The RNA-binding S4 domain-containing protein from Eubacteriales Family XIII. Incertae Sedis presents a chemically mixed site. Aromatic and aliphatic side chains on its helices and strands lie beside polar loops and charged groups, so a binder has to cover nonpolar surface without stripping water from polar atoms that it cannot pair.

Target sequence: MDKQQLLSGRVSDLSRQCWNGDYLTHTNFLSASELADFFQMAGHQHSPGLSTFNGTPYVVYGGRSNFDRGIVFFLPSYMTASQLISDEASGQGEIQLVLAEPVNSKYADPLTHRDYLGAMMNLGIERNLIGDILVDSETGRACIFCTGEGSRVIAGELVQVKHTTIKCRIIPPDQCDIAESTRKITGTVASLRLDSILTTVWNMSRGKAQALIQGEKVTVNGRLITSSSFEPGENDRISVRGFGKFVFLGVEGSTRKGRLKVIISLFI

Starting binder, a nanobody of 116 residues: QLQLVESGGGLVQAGGSLRLSCTASGSFFVMGWFRQGPGKEREFVAYIILFFNLTYYADSVKGRFTISRDNAKNTLYLQMNSLKSEDTAVYYCAASFAFSLFMDVWGKGTRVTVSS

Numbering runs sequentially along each chain and follows no antibody convention. Every structure and outcome here is computed, with each verdict resting on a predicted interface and none on a measurement. Each candidate carries substitutions in the binder and is compared with the parent, the best design so far.

## Candidate 1: A98L

A98L enlarges a binder alanine that rests against target Y61 and I85. The calculation strongly disfavors it. No reliable pose emerges, so the leucine's contacts are unknown, but a space that suits a methyl group may be too tight for a branched chain.

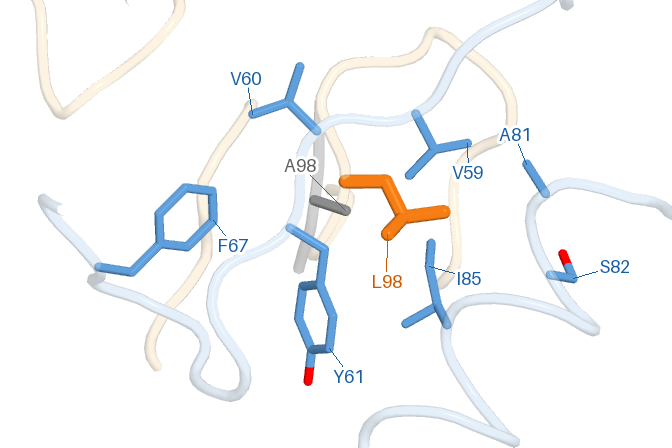
A98L laid onto the parent's pose, with the old side chain gray, the new one orange, and target residues including Y61 and I85 blue. Each close-up shows one of several predicted models, with close polar atoms joined by dashes; a bond that most other predictions lack is treated as absent in the text.

## Candidate 2: Y56D

Binder Y56 lies against H44 in a target loop, and Y56D trades its ring for a short carboxylate. Predicted binding is essentially unchanged, and the parent stays. The aspartate only grazes target H44, Q45 and H46. Binder F44 gains target H46 while binder F52 and N53 lose hydrogen bonds, so either the changes offset each other or the ring contributes little.

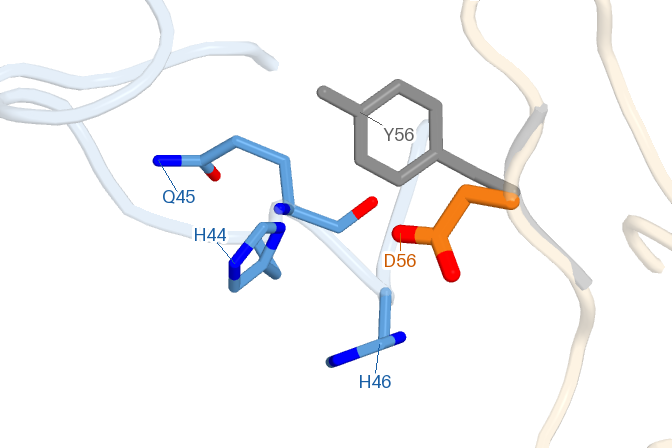
Y56D beside target H44, Q45 and H46.

## Candidate 3: F28L and F52N

F28L alters a residue that just brushes target S65. F52N alters one whose ring covers target L35, A36 and F39 and whose backbone hydrogen-bonds to target N221. The pair is predicted to destabilize the complex severely, and the binder cannot be placed with confidence. Lost nonpolar cover on the helix is a plausible cause, though the substitutions are not separated.

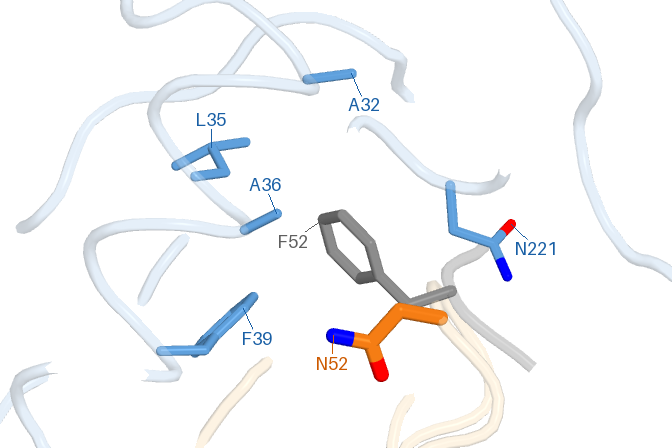
F52N with target A32, L35, A36, F39 and N221.

## Candidate 4: F28N and F52M

The same rings, near target S65 and on the helix bearing target F39, now undergo F28N and F52M. This is predicted to impair binding, again with no dependable pose. Methionine is nonpolar but flexible and may fit the helix less well, although F28N could equally be responsible.

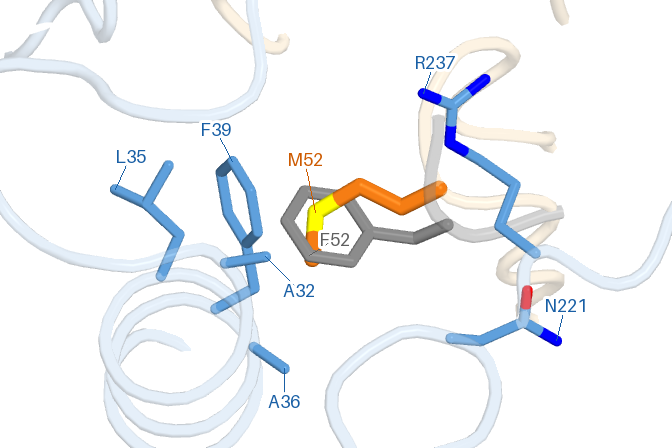
F52M with target residues including L35, A36 and F39.

## Candidate 5: S100R

Binder S100 makes only glancing contact with target V59, A81 and I85. S100R, which installs a long cationic chain, is disfavored by the calculation. The pose is too uncertain to read, but both bulk and charge could be awkward beside these nonpolar residues.

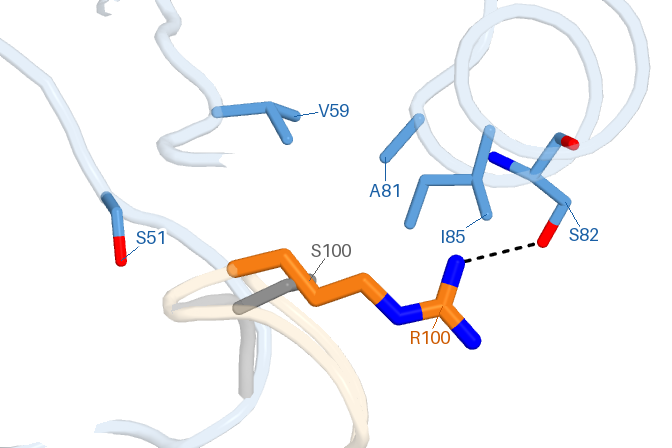
S100R near target S51, V59, A81, S82 and I85.

## Candidate 6: S100Y

S100Y puts an aromatic ring on the same position at the edge of target V59, A81 and I85. The complex is predicted to be destabilized. Tyrosine does settle against these residues, so contacts alone do not explain the loss. Together with arginine, it suggests a preference for a small side chain.

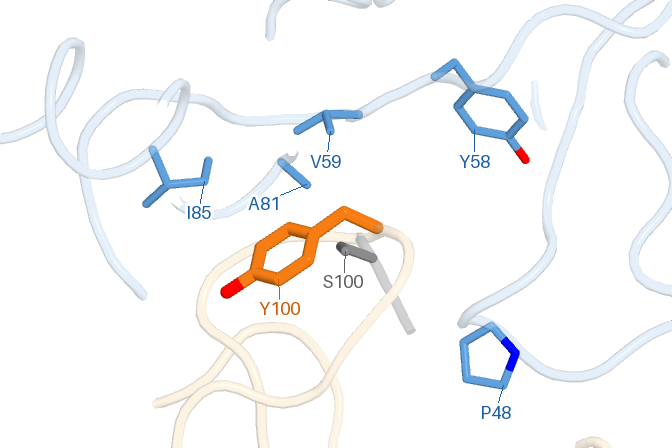
S100Y with target residues including V59, A81 and I85.

## Candidate 7: L101D

Binder L101 leans on P48 and G49 of a target loop, and L101D makes it short and acidic. The substitution is predicted to improve binding greatly, giving a new parent. Aspartate keeps target G49 and releases P48, while binder S100 closes on target V59 and binder F52 loses its backbone bond to target N221. No salt bridge appears; a well-solvated side chain may simply suit this loop better.

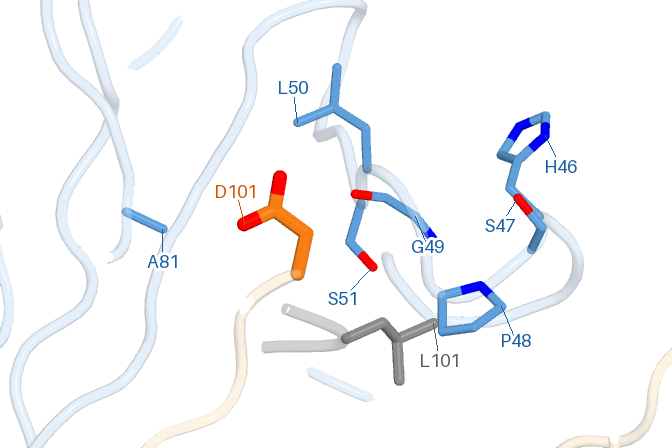
L101D beside target residues including P48, G49 and L50.

## Candidate 8: D101M

D101M returns a nonpolar chain to the position touching target G49. The calculation disfavors it heavily. Methionine still meets that glycine, and binder R69 gains a hydrogen bond to the backbone of target N235, but binder F99 loses its packing against target V60. The longer chain may be shifting its neighbors in the binder loop.

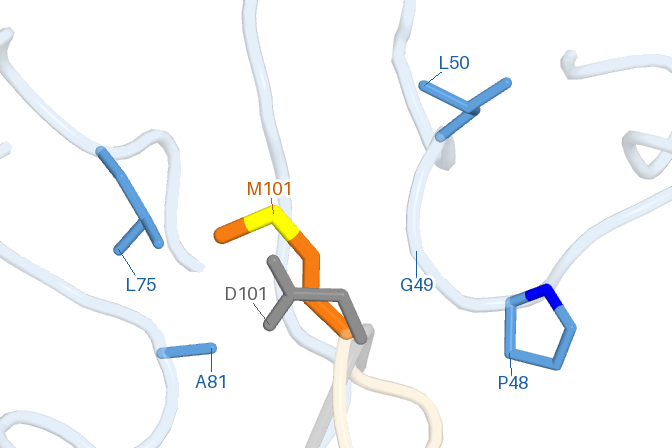
D101M near target P48, G49, L50, L75 and A81.

## Candidate 9: F29L

The ring of binder F29 sits against target F39 and F67. F29L keeps the position hydrophobic, with a smaller aliphatic group. Binding is predicted to be sharply impaired, and no trustworthy pose results. The target's phenylalanines probably need the reach and flat face of a ring.

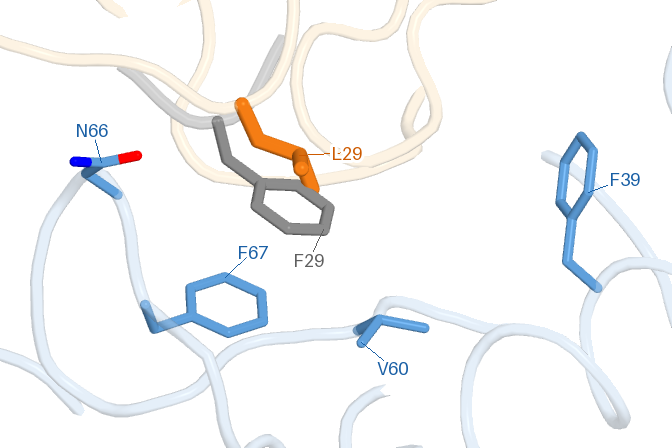
F29L with target F39, V60, N66 and F67.

## Candidate 10: F28N and D101W

F28N replaces a ring that skims target S65 and N66, and D101W replaces the aspartate on target G49. Together they are strongly disfavored by the calculation. Both new residues keep those contacts, but binder F99 again comes away from target V60. The resemblance to D101M hints at nonpolar bulk at 101, without excluding a part for F28N.

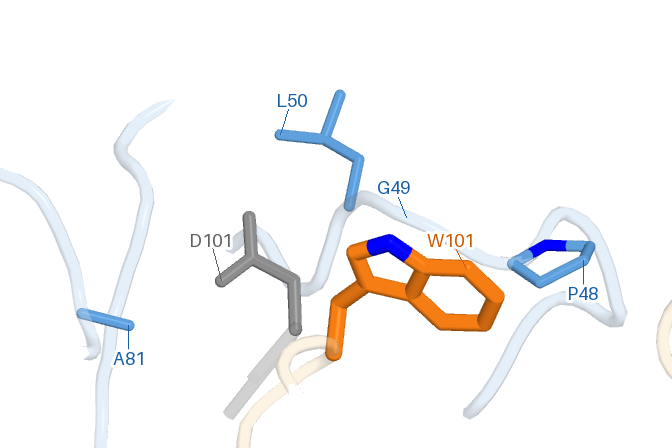
D101W near target P48, G49, L50 and A81.

## Candidate 11: F52L

In the parent, binder F52 spans target A32, L35, A36 and F39, and F52L exchanges its ring for a branched chain. This is predicted to stabilize the complex and is carried forward. Leucine covers the same helix face. Binder F51 also reaches target L35, binder N53 meets target N221, and the backbone of binder S100 bonds to target S51. The compact chain may let its neighbors seat more closely.

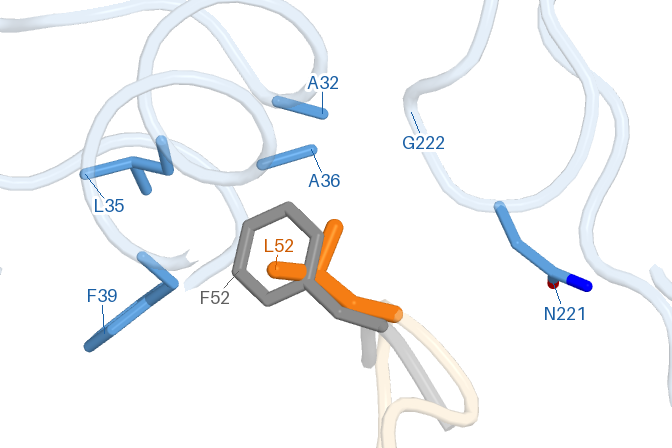
F52L with target residues including A32, L35, A36 and F39.

## Candidate 12: L52N

L52N swaps the leucine on target A32, L35, A36 and F39 for a polar residue of similar size. A large destabilization is predicted. Asparagine leaves the helix for target N221, and binder F51 shifts from target D68 and R237 toward F39. Size alone appears insufficient, as an amide has little to offer this nonpolar face.

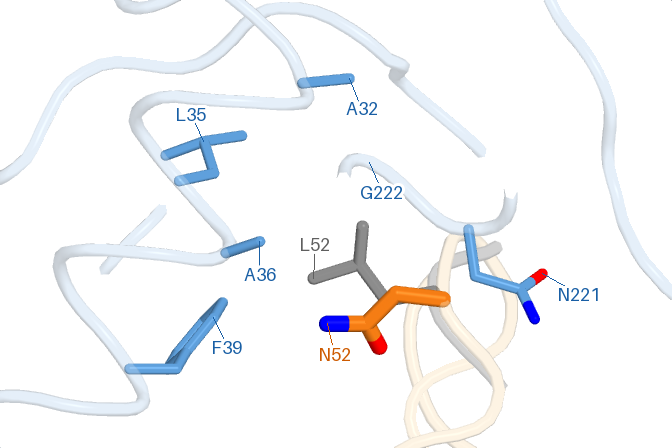
L52N with target residues including L35, F39 and N221.

## Candidate 13: S100F

Binder S100 now touches target V59 and hydrogen-bonds through its backbone to target S51. S100F is predicted to impair binding severely. The ring reaches target V59, A81 and I85, but the hydrogen bond goes, and binder Y47, L52 and N53 lose target P48, A32 and N221 respectively. Bulk here may push the binder out of position, which would fit arginine and tyrosine too.

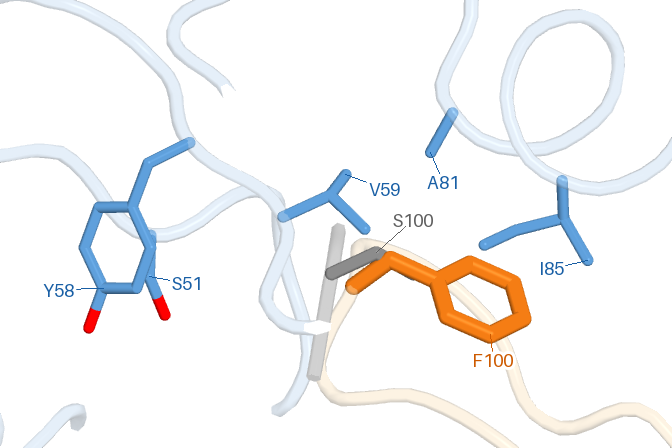
S100F with target S51, Y58, V59, A81 and I85.

## Candidate 14: L52S

L52S puts a small hydroxyl-bearing residue where leucine covers the target helix from A32 to F39. The calculation disfavors the change. Serine gives up the helix and only brushes target N221, and the bond between binder S100 and target S51 disappears. Gains elsewhere, such as binder F51 on target F39, apparently cannot replace the leucine's hydrophobic fit.

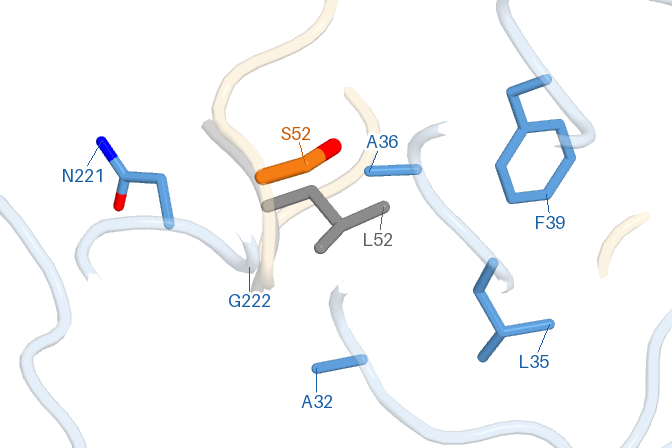
L52S with target residues including A32, F39 and N221.

## Candidate 15: F28A and F51N

F28A trims the ring lightly touching target S65 and N66, while F51N replaces one lying against target A32, L35, D68 and R237. The pair is favored by the calculation and becomes the parent. Binder A28 remains peripheral, whereas N51 hydrogen-bonds to target N66, D68, R237 and the backbone of F67. An amide plausibly satisfies polar groups that a ring could only cover, but neither substitution is tested alone.

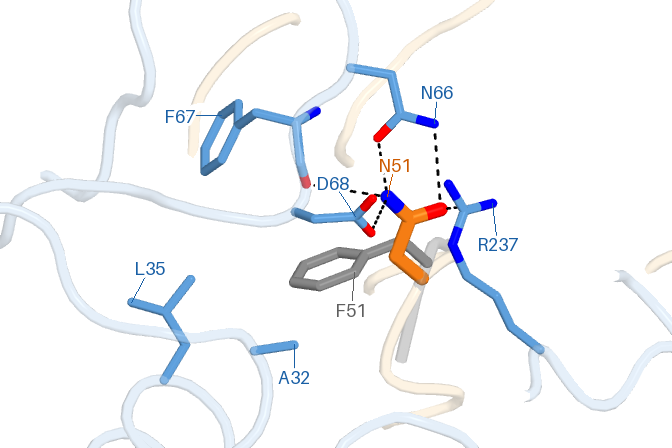
F51N with target residues including N66, F67, D68 and R237.

## Candidate 16: S96Q

S96Q lengthens a binder serine in faint contact with target S65. The calculation is indifferent, so the parent keeps serine. Glutamine makes the same marginal contact, suggesting that the extra reach finds no partner.

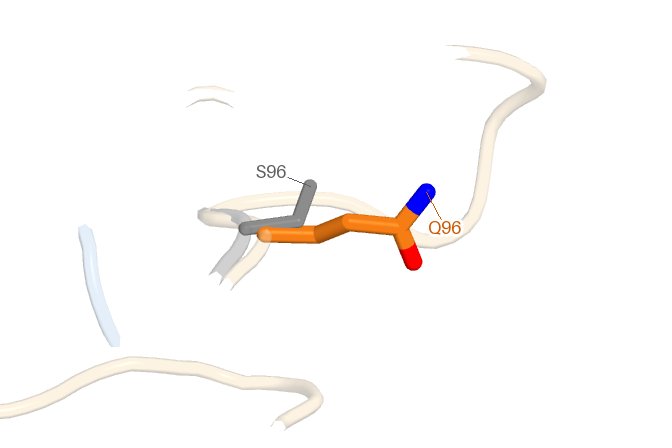
S96Q, with no target residue close enough to be drawn.

## Candidate 17: F29R

Binder F29 presses on target F39 and F67 and shares a backbone hydrogen bond with target S65. F29R is predicted to destabilize the complex greatly, leaving no credible pose. Burying a charge here is probably costly, and the leucine result suggests that losing the ring matters in itself.

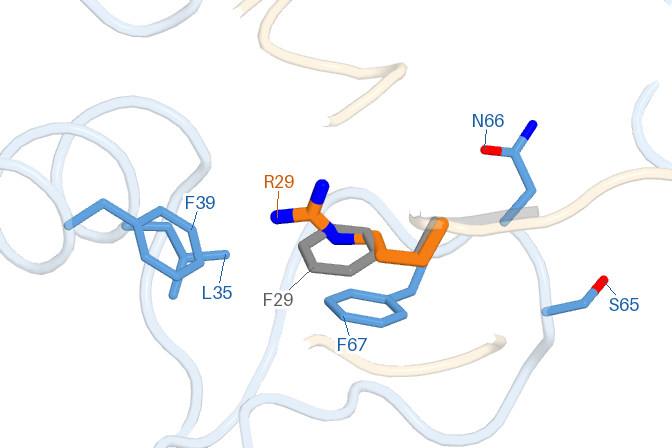
F29R with target L35, F39, S65, N66 and F67.

## The resulting design

The best design is candidate 15, which carries F28A, F51N, F52L and L101D. Its modelled interface is confident, and it is predicted to bind far better than the start.

Final sequence: QLQLVESGGGLVQAGGSLRLSCTASGSAFVMGWFRQGPGKEREFVAYIILNLNLTYYADSVKGRFTISRDNAKNTLYLQMNSLKSEDTAVYYCAASFAFSDFMDVWGKGTRVTVSS

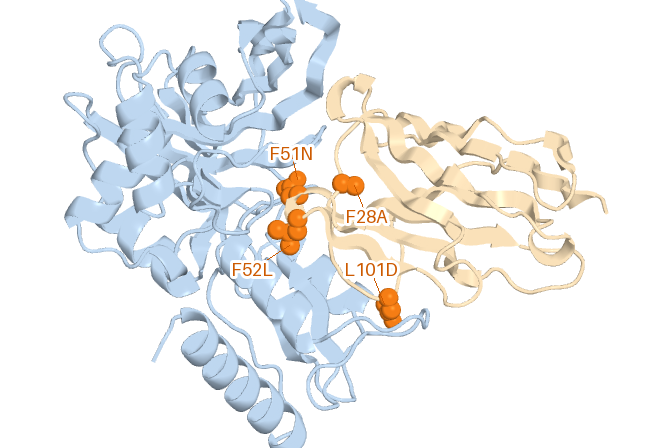
The whole final complex, with the target pale blue, the binder pale orange and side chains that differ from the start as orange spheres.

The predictions favor a hydrophobic center around target F39: an aromatic ring at binder 29 against target F39 and F67, and leucine at binder 52 along the helix. Binder F99 adds packing on target F39, Y58 and V60 and a backbone bond to V60, though it is never varied. Beside this center, asparagine at binder 51 pairs with target N66, D68 and R237 and is favored in combination with alanine at 28.

Around binder F99, the predictions favor short side chains: alanine at 98, serine at 100 and aspartate at 101. Binder positions 56 and 96 tolerate the substitutions tried. The changes to avoid, by these calculations, are loss of the ring at 29, polar residues at 52, added bulk at 98 or 100, and large nonpolar residues at 101.